Interviewer: The target is the TonB C-terminal domain-containing protein from Roseateles.

Target sequence: MRFFELFMVMVLAGASSFTSAAPSKLEPGRCPVKPPPQLSDKRLPNGEFFMTARYLLKADGAIEQITVEGKGPESFRRAIADAIRAYECVPAAADQEIESEFRIRIS

Starting binder sequence: SFDRRIIIEDDAGNSLEIEYDDDRARFVLHYNGEDYEKDARRDRNAFRAEIETRSGVPFPFVFPLD

Here is the predicted structure of the unmutated complex.
């Protein structure tokens, strides 16, 4: 009976270690300053562009490892990355992997 | 007339929408539920300063003001 109880405790502890891989959404208020992407091209293509940004938000509020993927102009992906680089975020308890989706529509 | 509309949204509740009406030479800025309308031909620098004040960051647009 005591070996069974110890085994159950170890199983619970092991289960929590498998949840760290999934990226999270940015919490409201975590980054009070979020500049919009700056589309600096003089000629913008008409269309709708969906971009996925991923970055590491450090516990102290620093942002690292920004990547942006999606169909569309590379200048739009760069503009999103540059905007994220300029985010100002408050500290939190731990580092967090963030995934954010952006929609750009030009008509 | 020439009308351009730029919408940039994210999944954290931030939105930016800019409408430009070439016949009236006006911008309409919708930023996170707030609206601002300006005569871009006369007040271009004041318009940019207002956007920067509302957004908290520099906001260079390359949209047909020139």
């Amino acid at each position: 009976m005591r070996f069974f109880e110890l085994f159950m405790v170890m199983v619970l502890a092991g289960a929590s270690s498998f949840t760290s891989a999934a990226p999270s959404k940015l919490e409201p208020g975590r980054c009070p300053v979020k500049p919009p992407p700056q589309l600096s091209d003089k000629r913008l293509p008409n269309g709708e562009f969906f971009m996925t940004a991923r970055y590491l938000l450090k516990a102290d509020g620093a942002i690292e490892q920004i990547t942006v993927e999606g169909k569309g102009p590379e200048s739009f992906r760069r503009a999103i990355a540059d905007a994220i680089r300029a985010y100002e975020c408050v500290p939190a308890a731990a580092d967090q992997e963030i995934e954010s989706e952006f929609r750009i529509r030009i008509s | 007339s020439f009308d351009r509309r730029i919408i940039i949204e994210d999944d954290a509740g931030n939105s930016l929408e800019i409408e430009y009406d070439d016949d009236r030479a006006r911008f309409v800025l919708h930023y996170n539920g707030e609206d601002y309308e300006k005569d871009a031909r006369r007040d271009r620098n004041a318009f940019r300063a207002e956007i920067e004040t509302r957004s908290g960051v520099p906001f260079p647009f390359v949209f047909p003001l020139d």

Designer: All structures and outcomes here come from comparing computed predictions, and none is measured.

Interviewer: The first step is E9Y. The binder's Glu9 makes a backbone hydrogen bond and a salt bridge with the target's Arg103. What is the expected outcome?

Designer: Probably diminished binding, so the starting design remains the parent sequence. The variant has no reliable modelled position on the target. Tyrosine lacks the negative charge that complements arginine, which may matter in this design.

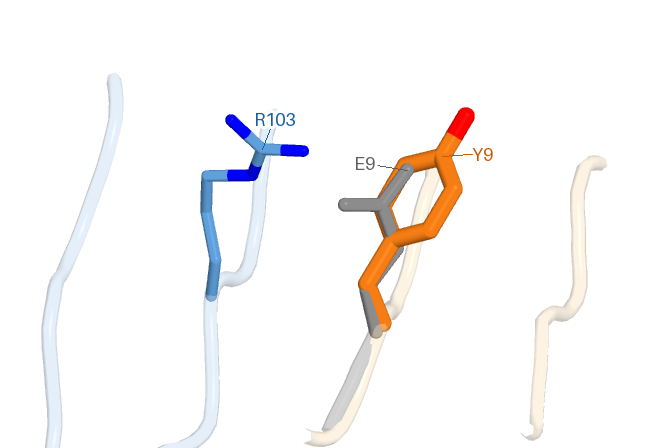
E9Y beside the target's Arg103, with the old side chain in gray, the new one in orange and the target in blue. In every panel, a dashed line is a polar contact in that particular model; only those that persist from model to model count as bonds in the text.

Interviewer: R4V/E9R replaces that same glutamate and the binder's Arg4, which hydrogen-bonds to the backbone of target Leu44. True or false: binding changes very little.

Designer: False; predicted binding deteriorates sharply, and no convincing complex emerges. An arginine facing the target's Arg103 could turn attraction into repulsion, but either replacement may contribute.

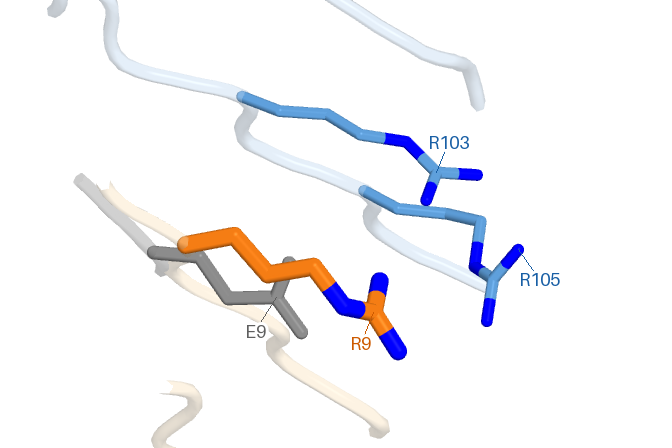
E9R with the target's Arg103 and Arg105.

Interviewer: Is E9H, again replacing the partner of target Arg103, expected to increase affinity?

Designer: No; a decrease is expected, and the new contacts are too uncertain to describe. Histidine can form hydrogen bonds but is mostly neutral, so it presumably cannot reproduce the charge pairing.

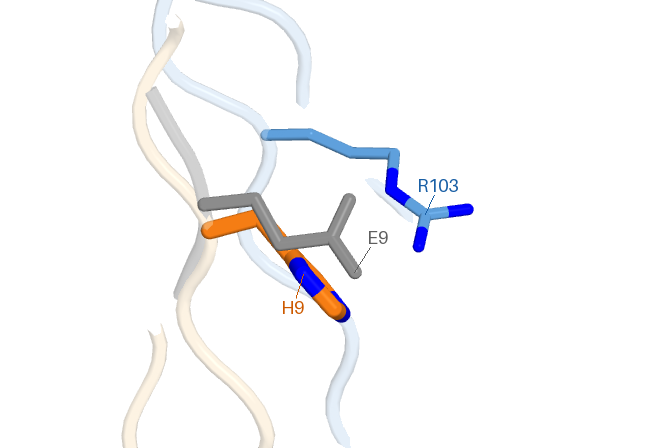
E9H with the target's Arg103.

Interviewer: The binder's Ile8 rests against the target's Pro37, Leu39 and Ile104. Suppose someone swaps in I8K. Is that an upgrade?

Designer: No, a large predicted downgrade, with no trustworthy bound arrangement. Those target residues form a hydrophobic patch, and burying a charged lysine there is probably costly.

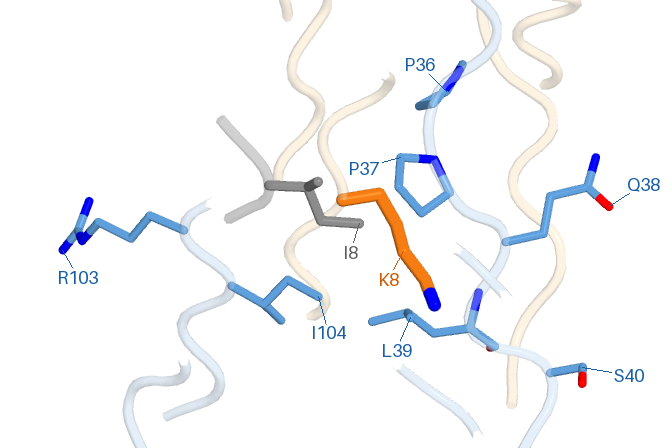
I8K laid onto the parent sequence's pose, with target residues including Pro37, Leu39 and Ile104.

Interviewer: E9R/F59V replaces the glutamate paired with target Arg103 and the binder's Phe59, which only grazes target Gln38. Which binds more tightly, this variant or the parent sequence?

Designer: The parent sequence, by prediction. The variant's placement is uncertain. Charge reversal is again a plausible cause, though its effect cannot be separated from losing the aromatic ring.

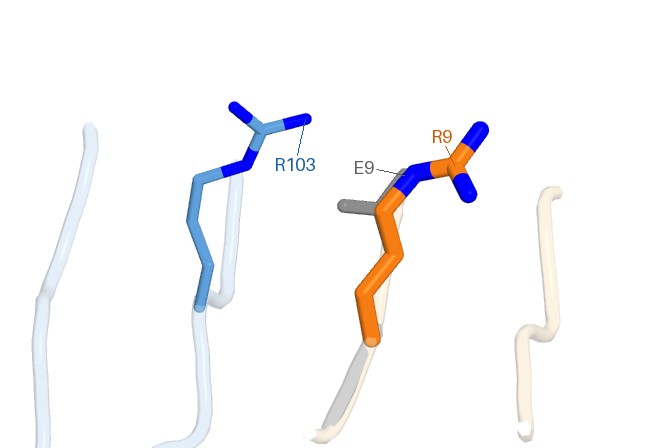
E9R beside the target's Arg103.

Interviewer: I8Y/E9W changes both the isoleucine on the target's hydrophobic patch and the glutamate facing its Arg103. What should we expect?

Designer: Probably weaker binding. There is no dependable complex to inspect, but two bulky rings might be hard to accommodate, and tryptophan cannot make the salt bridge.

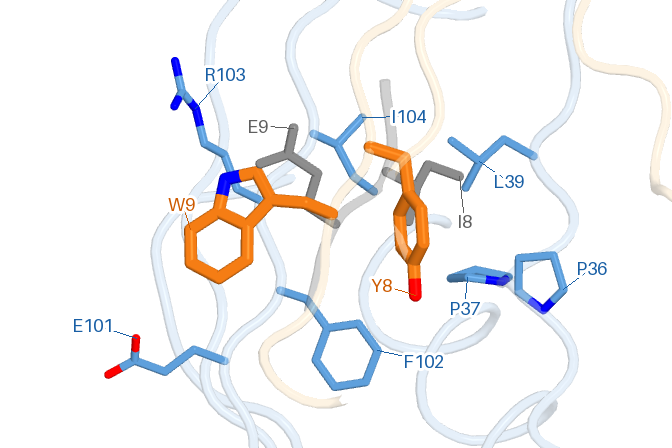
I8Y/E9W with target residues including Pro37, Leu39, Arg103 and Ile104.

Interviewer: In I6F/E9F, the partner of target Arg103 changes along with the binder's Ile6, which lies against target Leu44 and Ile106. True or false: this makes little difference.

Designer: False; computed binding is far worse, and the binder finds no clear seat. Crowding at binder position 6, loss of the charge pair, or both could be responsible.

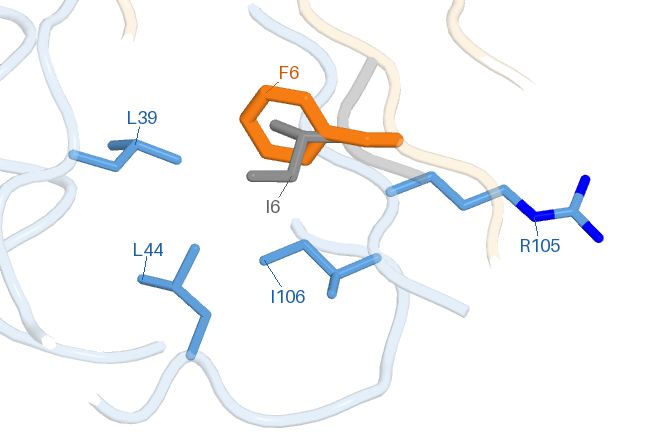
I6F with the target's Leu39, Leu44, Arg105 and Ile106.

Interviewer: Consider R4Y/I7F/E9R. The binder's Ile7 touches target Arg105 and pairs with its backbone, while binder Arg4 and Glu9 engage target Leu44 and Arg103. Is affinity expected to rise?

Designer: No, it is expected to fall, so the starting design is still the parent sequence. The new contacts are unresolved. Repulsion from target Arg103 may contribute, but the three replacements cannot be judged separately.

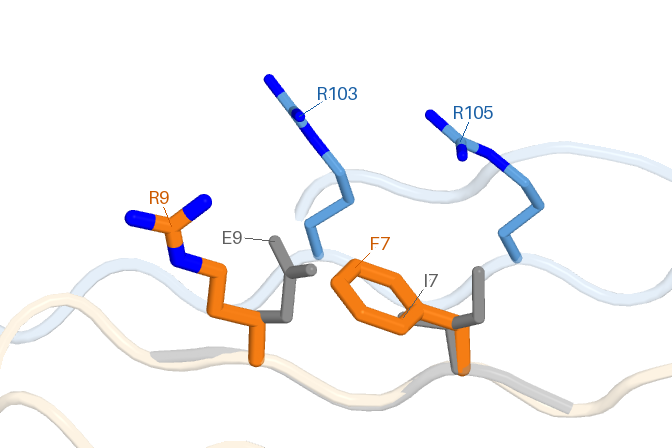
I7F/E9R with the target's Arg103 and Arg105.

Interviewer: Suppose we take I6V/P58V. The binder's Ile6 contacts target Leu44 and Ile106, and its Pro58 just brushes target Gln38. Would that be an upgrade?

Designer: Yes, a predicted upgrade, and this becomes the parent sequence. Binder Val6 keeps only the contact with target Ile106, and binder Val58 has no persistent partner. Elsewhere, the binder's Arg4 and Val57 settle against target Leu44 and Val33 respectively, and its Tyr31 hydrogen-bonds to the backbone of target Lys34. A smaller side chain or a strand freed of proline might let the binder sit better.

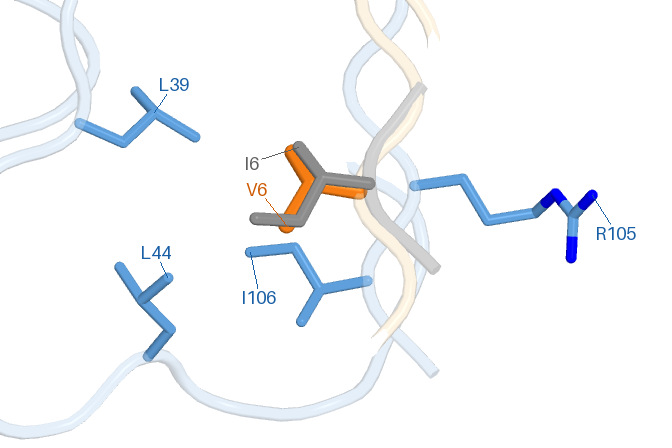
I6V with the target's Leu39, Leu44, Arg105 and Ile106.

Interviewer: Now compare E9M/V57I/D66Q with that parent sequence. The binder's Glu9 pairs with target Arg103, its Val57 meets target Val33, and its Asp66 skims target Lys42 and Arg43. Which binds more tightly?

Designer: Neither; they look equivalent in the predictions, and the parent sequence stays. Binder Met9 keeps the backbone bond without the salt bridge, while Ile57 and Gln66 make no lasting contact. The binder's Arg4 and Pro64 also lose their packing against target Leu44 and Ser40. The salt bridge thus seems dispensable here, perhaps because methionine suits a strand or other changes compensate.

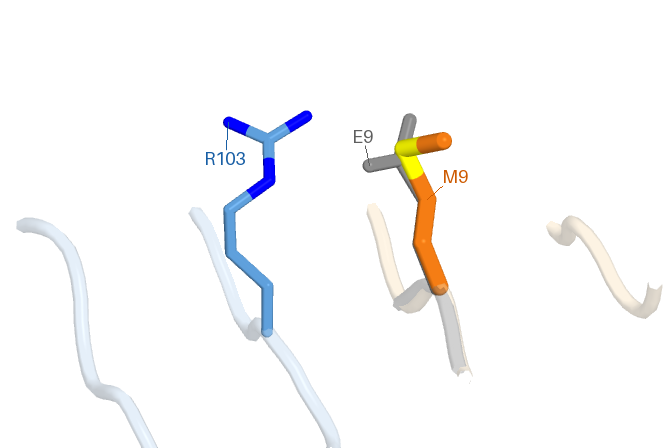
E9M with the target's Arg103.

Interviewer: What is the likely outcome of R5T/I7V/P60N? The binder's Arg5 pairs backbones with target Ser107 and sits near target Arg105, the partner of binder Ile7. The backbone of binder Pro60 hydrogen-bonds to target Gln38.

Designer: Improved binding is predicted, and all three replacements carry forward. Binder Thr5 and Val7 preserve the backbone pairing, with Val7 still against target Arg105, while binder Asn60 hardly reaches target Gln38. The binder's Tyr31, Val57 and Pro64 lose contacts. Removing a positive charge near target Arg105 may help, as may threonine's and valine's preference for strands, though no replacement is isolated.

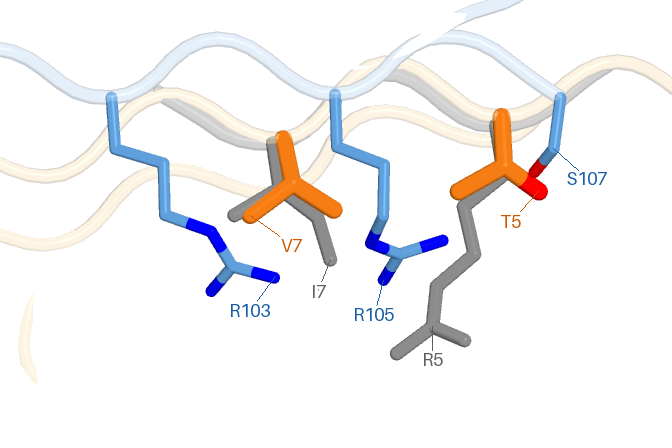
R5T/I7V with the target's Arg103, Arg105 and Ser107.

Interviewer: V28R replaces a valine in the binder's third strand that has no regular contact with the target. True or false: binding changes very little.

Designer: False; predicted binding improves greatly, giving a new parent sequence. Binder Arg28 has no regular target contact either. However, binder Asp10 gains a salt bridge with target Lys34, and binder Tyr31 bonds to the backbone of target Pro32. Binder Asp11 trades its salt bridge with target Lys25 for a hydrogen bond from its own backbone, and binder Arg4 stops leaning on target Leu44. The effect appears indirect, and the contacts do not reveal how it arises.

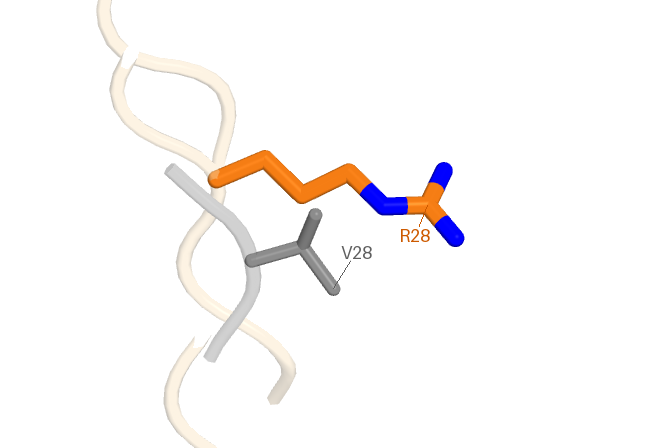
V28R with the old binder laid onto the new pose and no target residue close enough to draw.

Interviewer: The binder's Phe59 now lies along target Lys34, Pro35 and Pro36, and its Pro64 rests on target Ser40. Is F59R/P64I expected to increase affinity?

Designer: No; a decrease is expected, so it is not kept. Binder Arg59 retains only target Pro35. The binder's Ile64, Arg4 and Tyr20 all engage target Asp41, but its Asp11 loses the bond to target Lys25 and its Val57 leaves target Val33. The new polar contacts may not repay the loss of an aromatic ring against prolines.

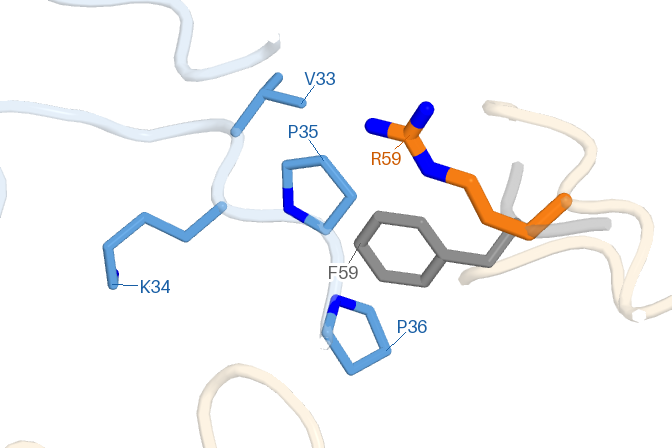
F59R with the target's Val33, Lys34, Pro35 and Pro36.

Interviewer: In the binder's sixth strand, Phe61 contacts target Pro36 and Gln38, and Phe63 contacts target Leu44. Would F61H/F63W be an upgrade?

Designer: No, a large downgrade in modelled binding. Binder His61 only grazes target Gln38 and Leu39, while binder Trp63 still meets target Leu44. Binder Pro64 picks up target Lys42, but the three polar interactions gained with V28R disappear. Poorer packing by histidine or the bulk of tryptophan may shift the binder.

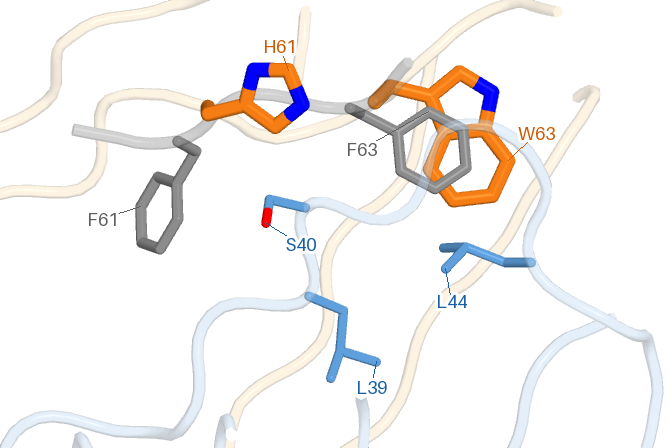
F61H/F63W with the target's Leu39, Ser40 and Leu44, the old binder laid onto the new pose.

Interviewer: Take R4A/N32V. The binder's Arg4 hydrogen-bonds to the target's Asn46 and Leu44 backbone, and its loop residue Asn32 lightly touches target Pro32. Does the variant or the parent sequence bind more tightly?

Designer: The parent sequence, by a wide predicted margin. The variant cannot be placed reliably. Alanine has no side chain capable of hydrogen bonding, so an anchor may be lost, although the loop replacement could also matter.

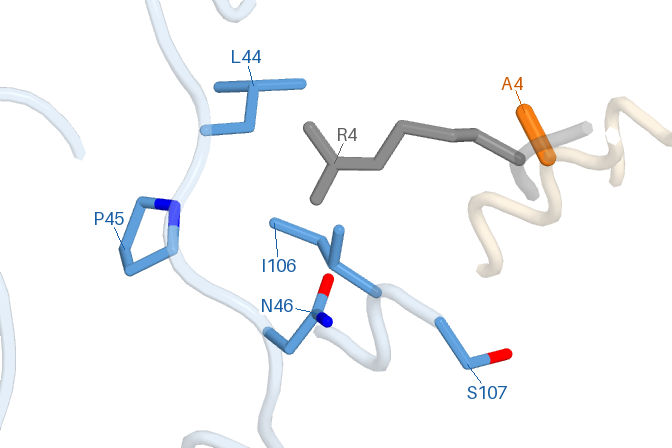
R4A with target residues including Leu44, Pro45 and Asn46.

Interviewer: What is expected of I8Y/D10S/F63W? The binder's Ile8 covers target Pro37, Leu39 and Ile104, its Asp10 pairs with target Lys34 and touches Phe102, and its Phe63 meets target Leu44.

Designer: Much weaker binding is predicted, so the parent sequence stands. Binder Tyr8 keeps the patch and bonds to the backbone of target Leu39, while binder Trp63 touches target Leu39 and Leu44. Binder Ser10 keeps target Phe102 but loses the salt bridge. The binder's Tyr31 stops packing against target Lys34, and its Asp11 returns to a salt bridge with target Lys25. Added bulk or a looser hold on that Lys34 could explain the loss.

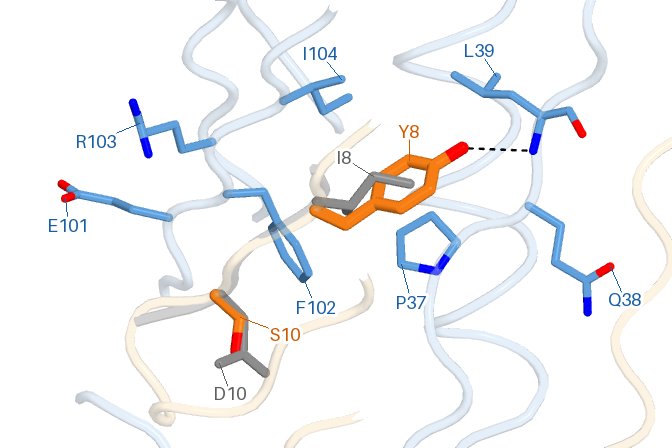
I8Y/D10S with target residues including Pro37, Leu39, Phe102 and Ile104.

Interviewer: Which design comes out best overall?

Designer: The one carrying R5T/I6V/I7V/V28R/P58V/P60N. Its interface is confidently modelled, and its predicted binding is far better than the starting design's.

Final sequence: SFDRTVVIEDDAGNSLEIEYDDDRARFRLHYNGEDYEKDARRDRNAFRAEIETRSGVVFNFVFPLD

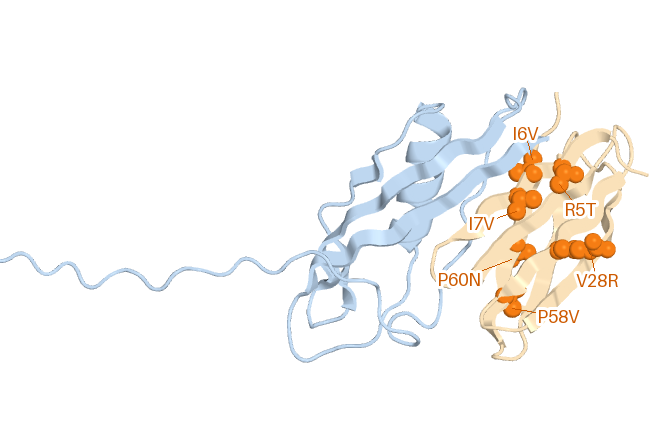
The whole final complex, with the target in pale blue, the binder in pale orange and side chains that differ from the start as orange spheres.

Interviewer: What does this target want from a binder?

Designer: The predictions favor a strand whose backbone pairs with the target's Ser107, Arg105, Arg103 and Glu101 through binder positions 5, 7, 9 and 11. Position 8 needs a hydrophobic side chain such as isoleucine for the target's Pro37, Leu39 and Ile104. Glutamate at binder position 9 is favored over tyrosine or histidine, though methionine is tolerated in one combination. Arginine at 28 helps, apparently indirectly.

The other preferences rest on combined replacements and are less certain. They point to compact residues at binder positions 5 to 7, arginine at 4 for hydrogen bonds, aspartate at 10 for target Lys34, and phenylalanines at 59, 61 and 63 against the target's proline-rich loop and Leu44. The predictions argue against burying a charge in the hydrophobic patch, placing positive charges beside the target's Arg103 and Arg105, and enlarging the side chains at binder positions 6, 8 and 63.